# Nanobody design against malonate decarboxylase acyl carrier protein

The starting design was a 123-residue nanobody that had no dependable predicted position on its target, the malonate decarboxylase acyl carrier protein of Acinetobacter. All structures and binding outcomes here came from computation, with no experiment behind them.

Target sequence: MEILKFEFAAGSRPTKKALVGCVGSGDLEILMQPSQTEKMSIHVVTSVDGSSKRWENLFERMFSEQELPAVHIDIHDFGATPGVVRLRLEQAFEEVNGG

Starting nanobody: QLQLVESGGGLVQPGGSLRLSCEASGFTISTNNMGWYRQAPGKQRELVAFINKRGNPLYADSVKGRFTISRDNAKNTVYLQMNSLRPEDTAIYYCAKTSAVPRVDGGGPDAYWGKGTPVTVSS

A model of the two together, with the target as the first chain:
């Protein structure tokens, strides 16, 4: 089990929170909440050791080229693929914006 | 051969200012993400400020509004302007070529670090 922490510059704060995904093999659970700071912060707890580069590459692809909401994201990962992670994150972003 | 050389540290009174410089050689700062980290004795190294390849900065909450990261691409140098210094800012300050995304905990195995420059804030 590893813990990874990331921060990104962010803009507007949404007003809603979202809880998506499920506790199961090959999936993950995401809690996304409005943040008090002008940052998007991500806290990952993963059951897959040695996966930090995979998370870094995914977040670079998703977040380096756009304006981001001011949220705190808690991720509990149970071996999800990058495609599943992206899907769950996109679902959470839609829900916090009213969806 | 990659090299990062920090300078500008020293002893300063509370409320004072310092400007740290980090001159890079062996790579171009304008195509890389750069950061300043600090480590006080007995503490974990922590992110202070980060500037991505596009020039967008990120700051730790404890320094926001007091510290400014900048770069001069022509001189291949990254700066940290530190204003309104407090005793809790006392630490060794490290310049880093960091990974593609900001890591709060020092950027993982791809980070490359300078030797550090000490800053002491004391009356």
């Amino acid at each position: 089990m590893e813990i990874l922490k990331f921060e990104f510059a962010a803009g507007s704060r949404p007003t809603k929170k979202a809880l998506v995904g499920c506790v199961g093999s090959g999936d993950l659970e995401i809690l996304m909440q409005p943040s008090q700071t002008e940052k998007m912060s991500i806290h990952v707890v993963t059951s897959v050791d040695g996966s930090s580069k995979r998370w870094e590459n995914l977040f670079e692809r998703m977040f380096s080229e756009q304006e981001l909401p001011a949220v705190h994201i808690d991720i509990h990962d149970f071996g999800a693929t990058p495609g599943v992670v992206r899907l769950r994150l996109e679902q959470a972003f839609e829900e916090v914006n009213g969806g | 051969q990659l090299q990062l050389v920090e300078s500008g540290g020293g002893l300063v009174q509370p409320g004072g200012s310092l400007r740290l410089s980090c001159e890079a050689s062996g790579f171009t700062i304008s195509t890389n993400n750069m950061g300043w980290y600090r480590q006080a004795p007995g503490k974990q190294r922590e992110l202070v400020a980060f500037i991505n390849k596009r020039g967008n900065p990120l700051y730790a909450d404890s320094v926001k509004g007091r510290f400014t990261i900048s770069r001069d691409n022509a001189k291949n140098t990254v700066y940290l302007q530190m204003n309104s210094l407090r005793p809790e800012d006392t630490a060794i300050y490290y310049c880093a070529k960091t990974s593609a995304v900001p890591r709060v905990d020092g950027g993982g195995p791809d980070a490359y670090w300078g030797k550090g420059t000490p800053v002491t804030v004391s009356s």

Each design mutated the template, meaning the best nanobody up to that point. Numbering is sequential along each chain and follows no antibody scheme.

## The CDR2 and CDR3 loops

The first design combined Arg54Asn in CDR2 with Ser99His in CDR3, neither site having contacts that could be assigned. Predicted affinity held about level, and the template stayed. The nanobody's placement remained uncertain.

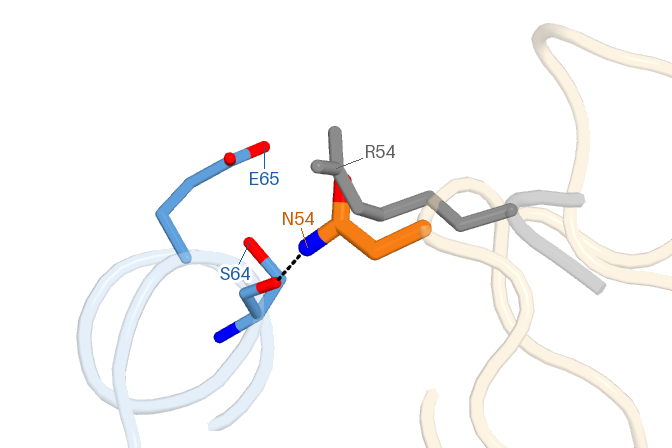
Arg54Asn near target Ser64 and Glu65, with the old side chain in gray, the new one in orange and target residues in blue. Here and below, any dashes link polar atoms that lie close in one sampled model; the text follows the consensus of the predictions, so the two can differ.

Val101Phe and Asp110Asn added an aromatic ring to the still unplaced CDR3 and removed a negative charge. Predicted affinity fell. No reliable binding arrangement emerged to show which mutation was responsible.

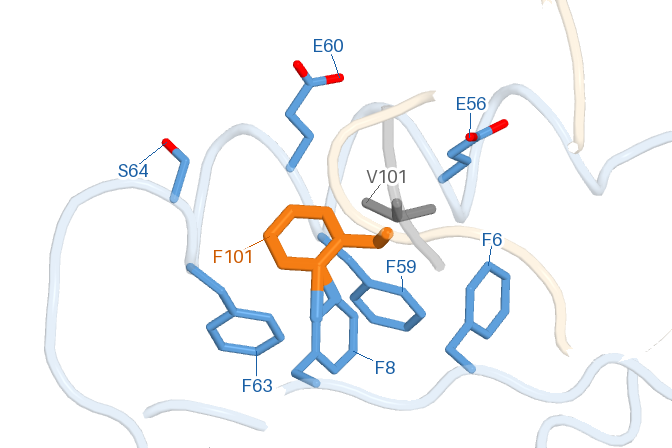
Val101Phe with target Phe6, Phe8, Glu56 and Glu60.

Leu58Ser, Pro102His and Val104His exchanged three nonpolar residues, again without known partners, for polar ones. This decreased predicted affinity. Lost hydrophobic surface may have mattered, but the modelled complex was too uncertain to tell.

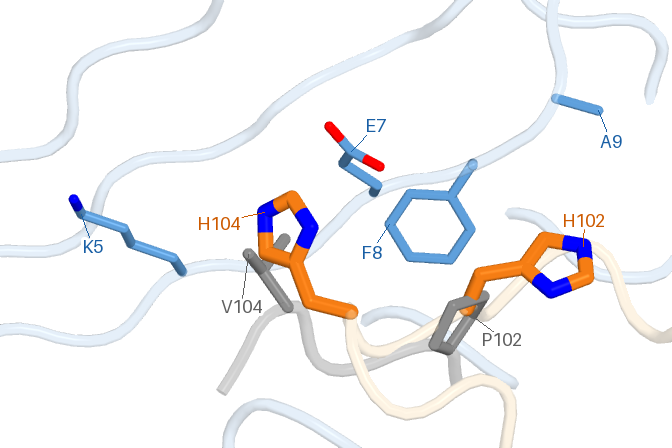
Pro102His and Val104His beside target Lys5, Glu7, Phe8 and Ala9.

Arg54Tyr, Val101Phe and Pro102Val were then made in the same unplaced nanobody. Predicted affinity rose sharply, and this design became the template. It had a defined site, where Phe101 rested against target Phe6, Phe8 and Glu56, between a strand and a helix. Val102 formed a backbone-to-backbone hydrogen bond with target Glu7. Tyr54 lay along the target's Glu65–Glu67 loop, hydrogen bonding to the backbone of Glu65 and Gln66.

Proline lacks an amide hydrogen and restricts the backbone, so replacing it plausibly let CDR3 pair with the target strand. No mutation could be credited alone, and Val101Phe had not been enough when accompanied by Asp110Asn.

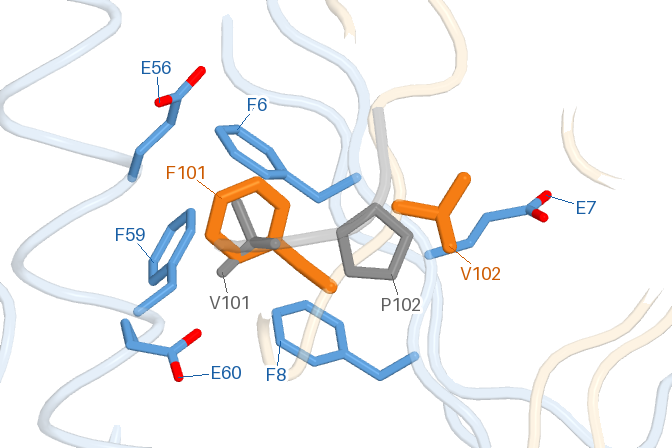
Val101Phe and Pro102Val with target Phe6, Glu7, Phe8 and Glu56.

## The target's strand and aromatic patch

Tyr54Asn, Ala100Leu and Phe101Val changed the tyrosine on the target loop, the alanine against target Phe8 and Ser64, and the ring against target Phe6 and Phe8. Predicted affinity fell steeply. Asn54 only grazed the loop, while Leu100 and Val101 still reached the aromatic patch. Binder Arg103 gained contact with target Glu56, but binder Asn56 and Asp105 lost hydrogen bonds. Removing both rings probably loosened the fit.

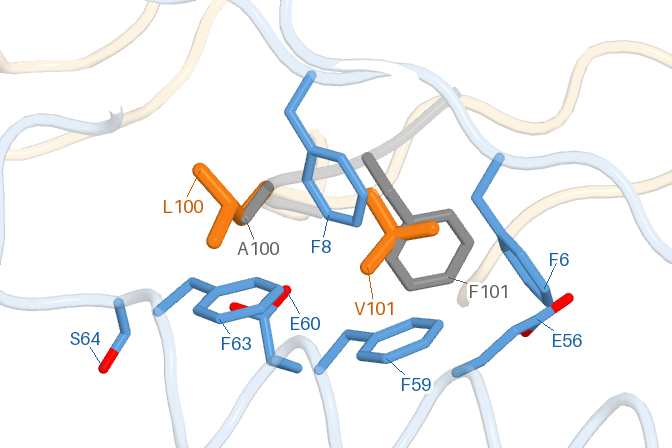
Phe101Val and Ala100Leu among target Phe6, Phe8, Glu60 and Phe63.

The next design carried Leu58Tyr, Val102Arg and Asp105Tyr. Leu58 had touched target Glu7, Phe8, Ala9 and Lys39, while Val102 and Asp105 had hydrogen bonded to the target strand's backbone. A large decrease in predicted affinity followed, and the nanobody could no longer be placed reliably. Three larger side chains may have crowded the strand.

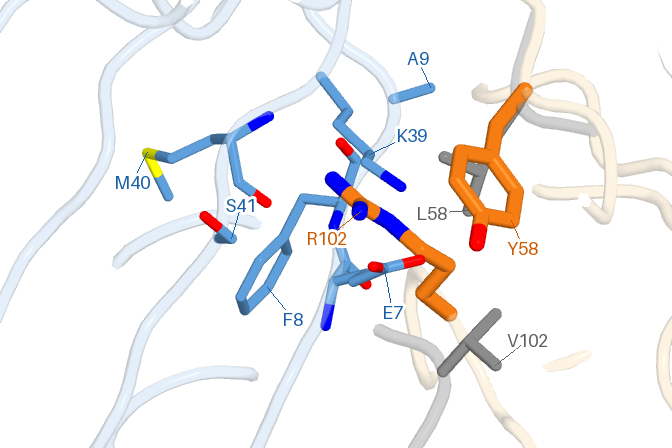
Val102Arg and Leu58Tyr, overlaid on the template's pose, with target Glu7, Phe8, Ala9 and Lys39.

Asn56Leu, Ser99Tyr and Val104Tyr came next. Asn56 had hydrogen bonded to target Glu67, Ser99 had skimmed target Glu60, and Val104 had paired its backbone with that of target Lys5. Predicted affinity decreased greatly. Tyr99 met target Glu60 and Tyr104 hydrogen bonded to target Glu7, but the bonds to Glu67 and Lys5 were gone. The new side-chain contacts apparently could not make up for them.

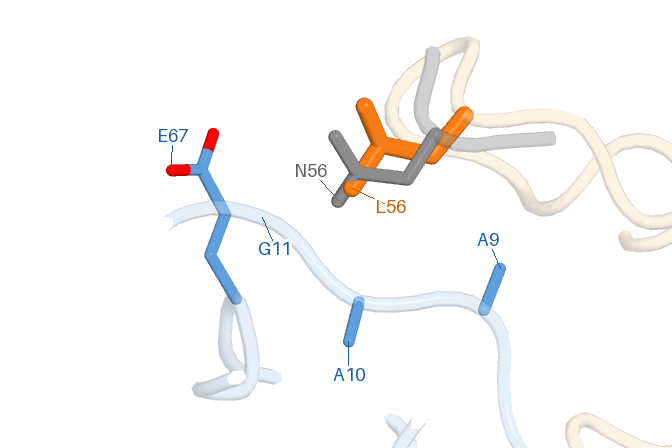
Asn56Leu with target Ala9, Ala10, Gly11 and Glu67.

## The target's acidic helix and loop

Tyr54Lys and Ala100Asp placed charges where tyrosine had bonded to the target loop and alanine had sat against target Phe8, its backbone bonded to target Glu60. Predicted affinity fell far below the template's. Lys54 touched only target Gln66, and Asp100 brought its carboxylate close to that of Glu60. Charge repulsion and lost loop contacts were both likely costs.

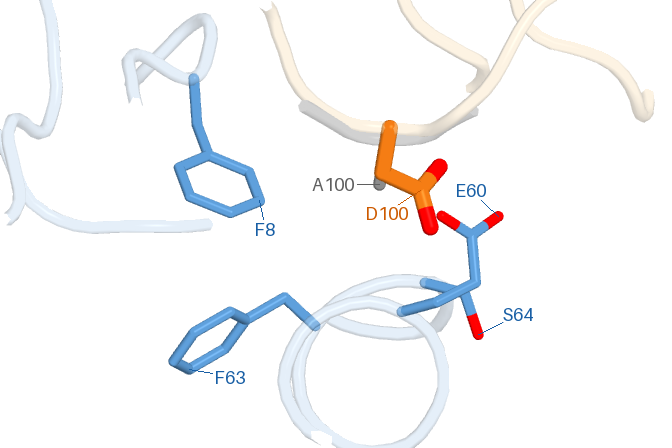
Ala100Asp with target Phe8, Glu60, Phe63 and Ser64.

Lys53Asn and Arg103His replaced binder residues that had formed salt bridges with target Glu65 and Glu56, respectively. The result was a steep fall in predicted affinity. Asn53 scarcely reached target Ser64, His103 held no lasting contact, and several neighboring contacts shifted. This acidic surface seemed to favor long, positively charged partners.

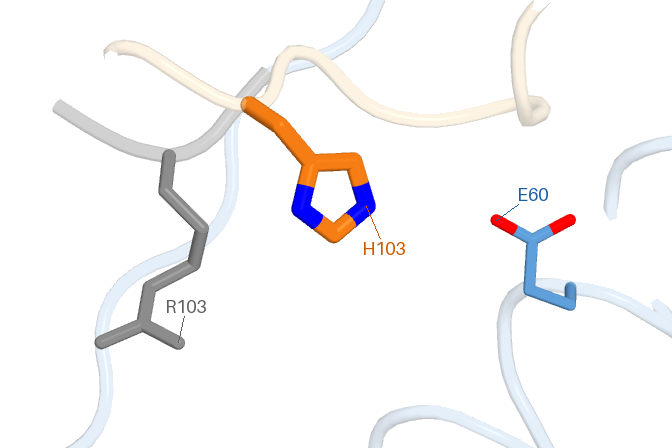
Arg103His near target Glu60, with the template overlaid on the new pose.

Asn52Ser, Tyr54His and Ser99Ile altered an asparagine bonded to the backbone of target Ala9, the loop-binding tyrosine, and the serine beside target Glu60. Predicted affinity decreased. Ser52 only brushed Ala9, and His54 kept the bond to target Glu65 but lost the one to Gln66. Added contact with Glu60 from binder Ile99 and Phe101 apparently did not compensate.

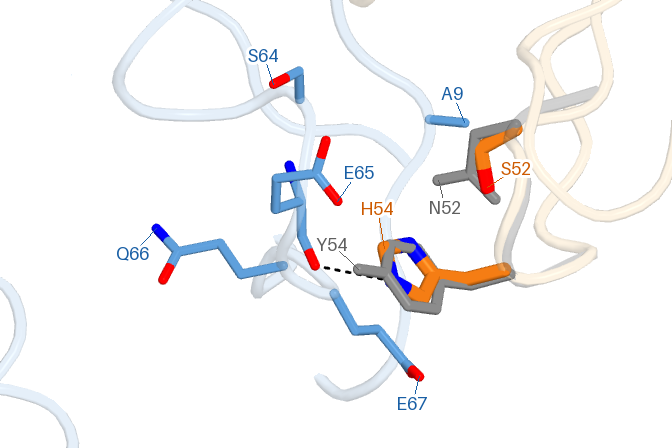
Tyr54His and Asn52Ser with target Ala9, Glu65, Gln66 and Glu67.

## Contacts on both sides of target Phe8

Leu58Asp, Ala100Val and Arg103Phe changed two residues that had touched target Phe8 and the arginine that had bridged to target Glu56. Predicted affinity fell heavily, leaving no trustworthy model of the complex. An acid near target Glu7, crowding at binder position 100 and the missing positive charge were all possible causes.

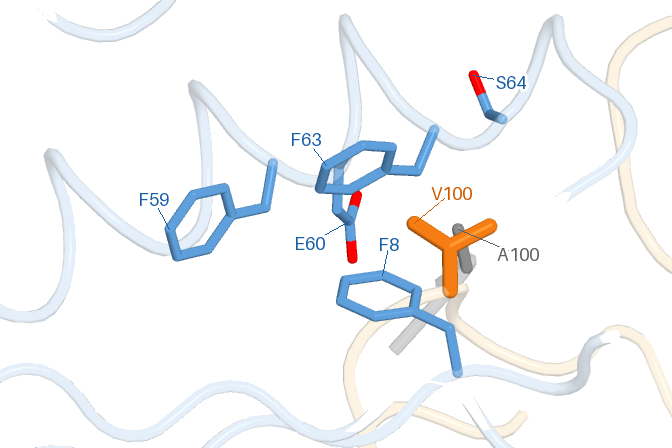
Ala100Val with target Phe8, Phe59, Glu60, Phe63 and Ser64.

Tyr54Gln and Leu58Arg replaced CDR2's ring on the target loop and its leucine on the target strand. Predicted affinity decreased by a wide margin, and the binding position became uncertain. Flexible polar side chains may have been poor substitutes for that packing.

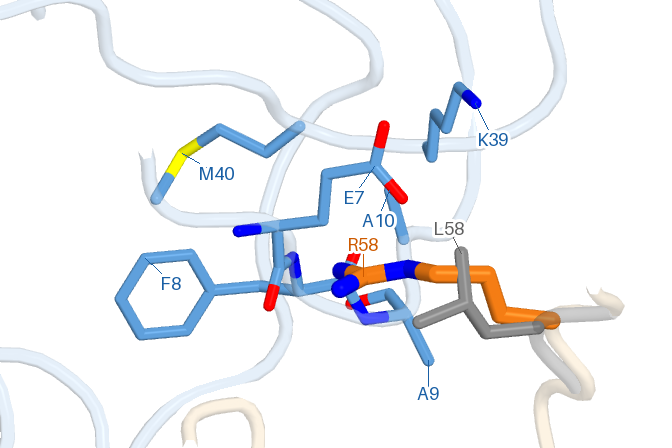
Leu58Arg, overlaid on the template's pose, with target Glu7, Phe8, Ala9 and Lys39.

Asn56Met and Ser99Asp changed the asparagine that had touched target Ala9, Ala10 and Glu67, and the serine at the edge of target Glu60. There was a large fall in predicted affinity, with no credible placement. Methionine could not reproduce the asparagine's hydrogen bonding, and Asp99 may have repelled Glu60.

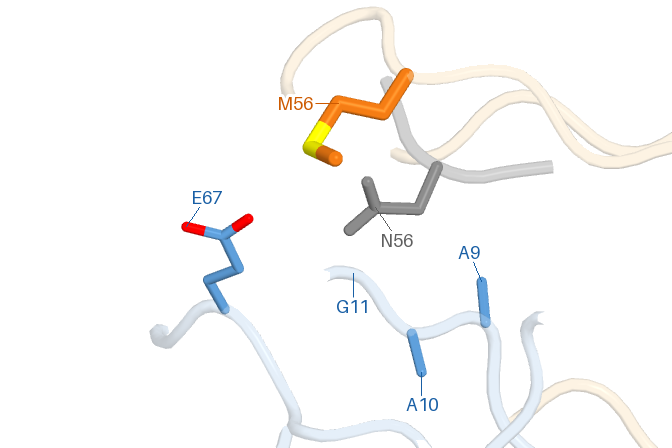
Asn56Met beside target Ala9, Ala10, Gly11 and Glu67.

## The rim and center of the interface

Gly107Pro and Gly108Asn replaced two CDR3 glycines that had no persistent contact with the target. Predicted affinity increased, and both mutations passed into the template. Neither new residue engaged the target steadily, so contacts did not explain the gain. A stiffer loop may have paid a smaller entropic cost on binding.

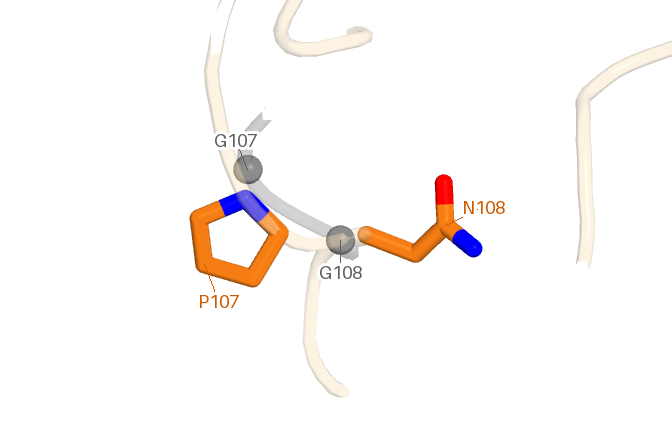
Gly107Pro and Gly108Asn, with no target residue near enough to be drawn.

Pro57Tyr and Arg103Tyr were made on this template. Pro57 had lightly touched target Ala9 and Glu38, while Arg103 had lain against target Phe6 and paired with Glu56. Predicted affinity fell sharply, and the nanobody lost its defined position. Every design replacing Arg103 had fared much worse, suggesting that its charge mattered, although it was never mutated alone.

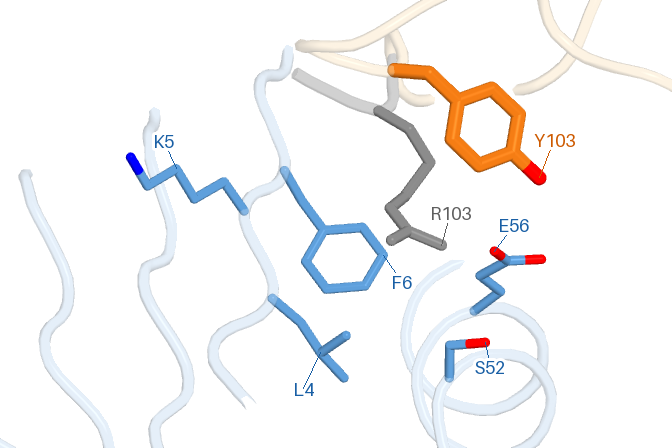
Arg103Tyr with target Leu4, Lys5, Phe6 and Glu56.

Phe50His changed a residue resting on target Ala9, while Tyr54Arg restored the original arginine where tyrosine had bonded to the target loop's backbone. Predicted affinity rose, making this the template. His50 had no stable contact, but Arg54 lay against target Gln66 and Glu67 and formed a salt bridge with the latter. Binder Asp105 gained a salt bridge with target Lys5, while binder Lys53 lost its bond to target Ser64.

Better charge pairing may have outweighed the lost contacts, though the two mutations were not separated. Tyr54 was evidently dispensable here. Lysine at that position had formed no such bridge, perhaps because of its shorter reach or the accompanying Asp100.

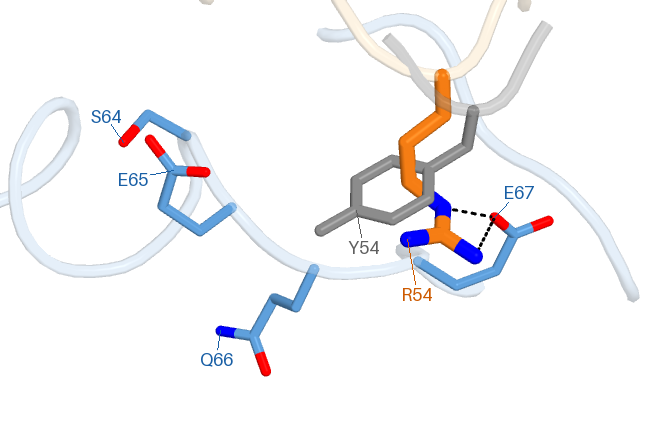
Tyr54Arg with target Ser64, Glu65, Gln66 and Glu67.

Asn52Thr, Phe101Trp and Val102His altered an asparagine now barely reaching target Ala9, the ring on the aromatic patch, and the valine paired with target Glu7. Predicted affinity decreased steeply. Thr52 remained marginal, Trp101 added a hydrogen bond to the backbone of target Glu56, and His102 kept its backbone bond but lost the packing against Glu7. Despite new polar contacts elsewhere, binder Ala100 left target Phe8 and binder Asp105 lost its salt bridge. The larger rings may have displaced CDR3.

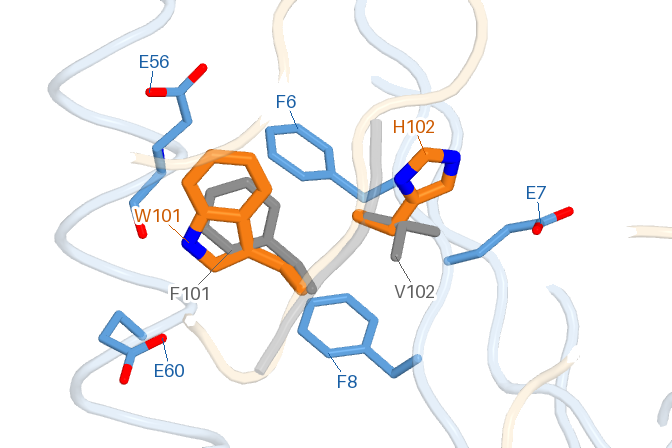
Phe101Trp and Val102His with target Phe6, Glu7, Phe8, Glu56 and Glu60.

## The whole interface

The best design was the template produced by Phe50His and Tyr54Arg. It differed from the start by Phe50His, Val101Phe, Pro102Val, Gly107Pro and Gly108Asn, and had a confidently modelled interface and far higher predicted affinity.

Final nanobody: QLQLVESGGGLVQPGGSLRLSCEASGFTISTNNMGWYRQAPGKQRELVAHINKRGNPLYADSVKGRFTISRDNAKNTVYLQMNSLRPEDTAIYYCAKTSAFVRVDGPNPDAYWGKGTPVTVSS

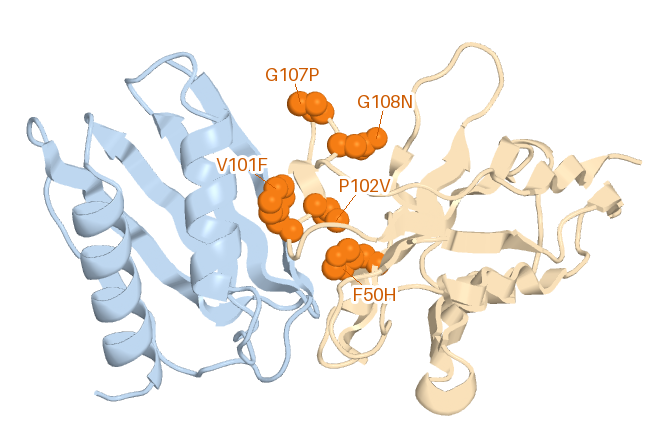
The final complex, with the target in pale blue, the binder in pale orange and side chains that differ from the start as orange spheres.

The predictions favored a CDR3 that paired with the target strand, using the backbones of Val102 and Val104 against target Glu7 and Lys5. They also favored closely sized hydrophobic side chains: a small Ala100 against target Phe8, Phe101 across target Phe6 and Phe8, and Leu58 along target Glu7 to Ala9.

Around that core, the favored charges complemented the target's. Binder Lys53, Arg54 and Arg103 met target Glu65, Glu67 and Glu56, respectively, while binder Asp105 and Asp110 met target Lys5 and Lys53. Proline and asparagine were jointly preferred to glycines at binder positions 107 and 108.

The predictions disfavored acids near target Glu60, loss of positive charge at binder positions 53 and 103, replacement of binder Asn56 or Leu58, and bulkier residues at binder positions 100 to 102 and 104. Because every design combined mutations, each single-position preference remained an inference.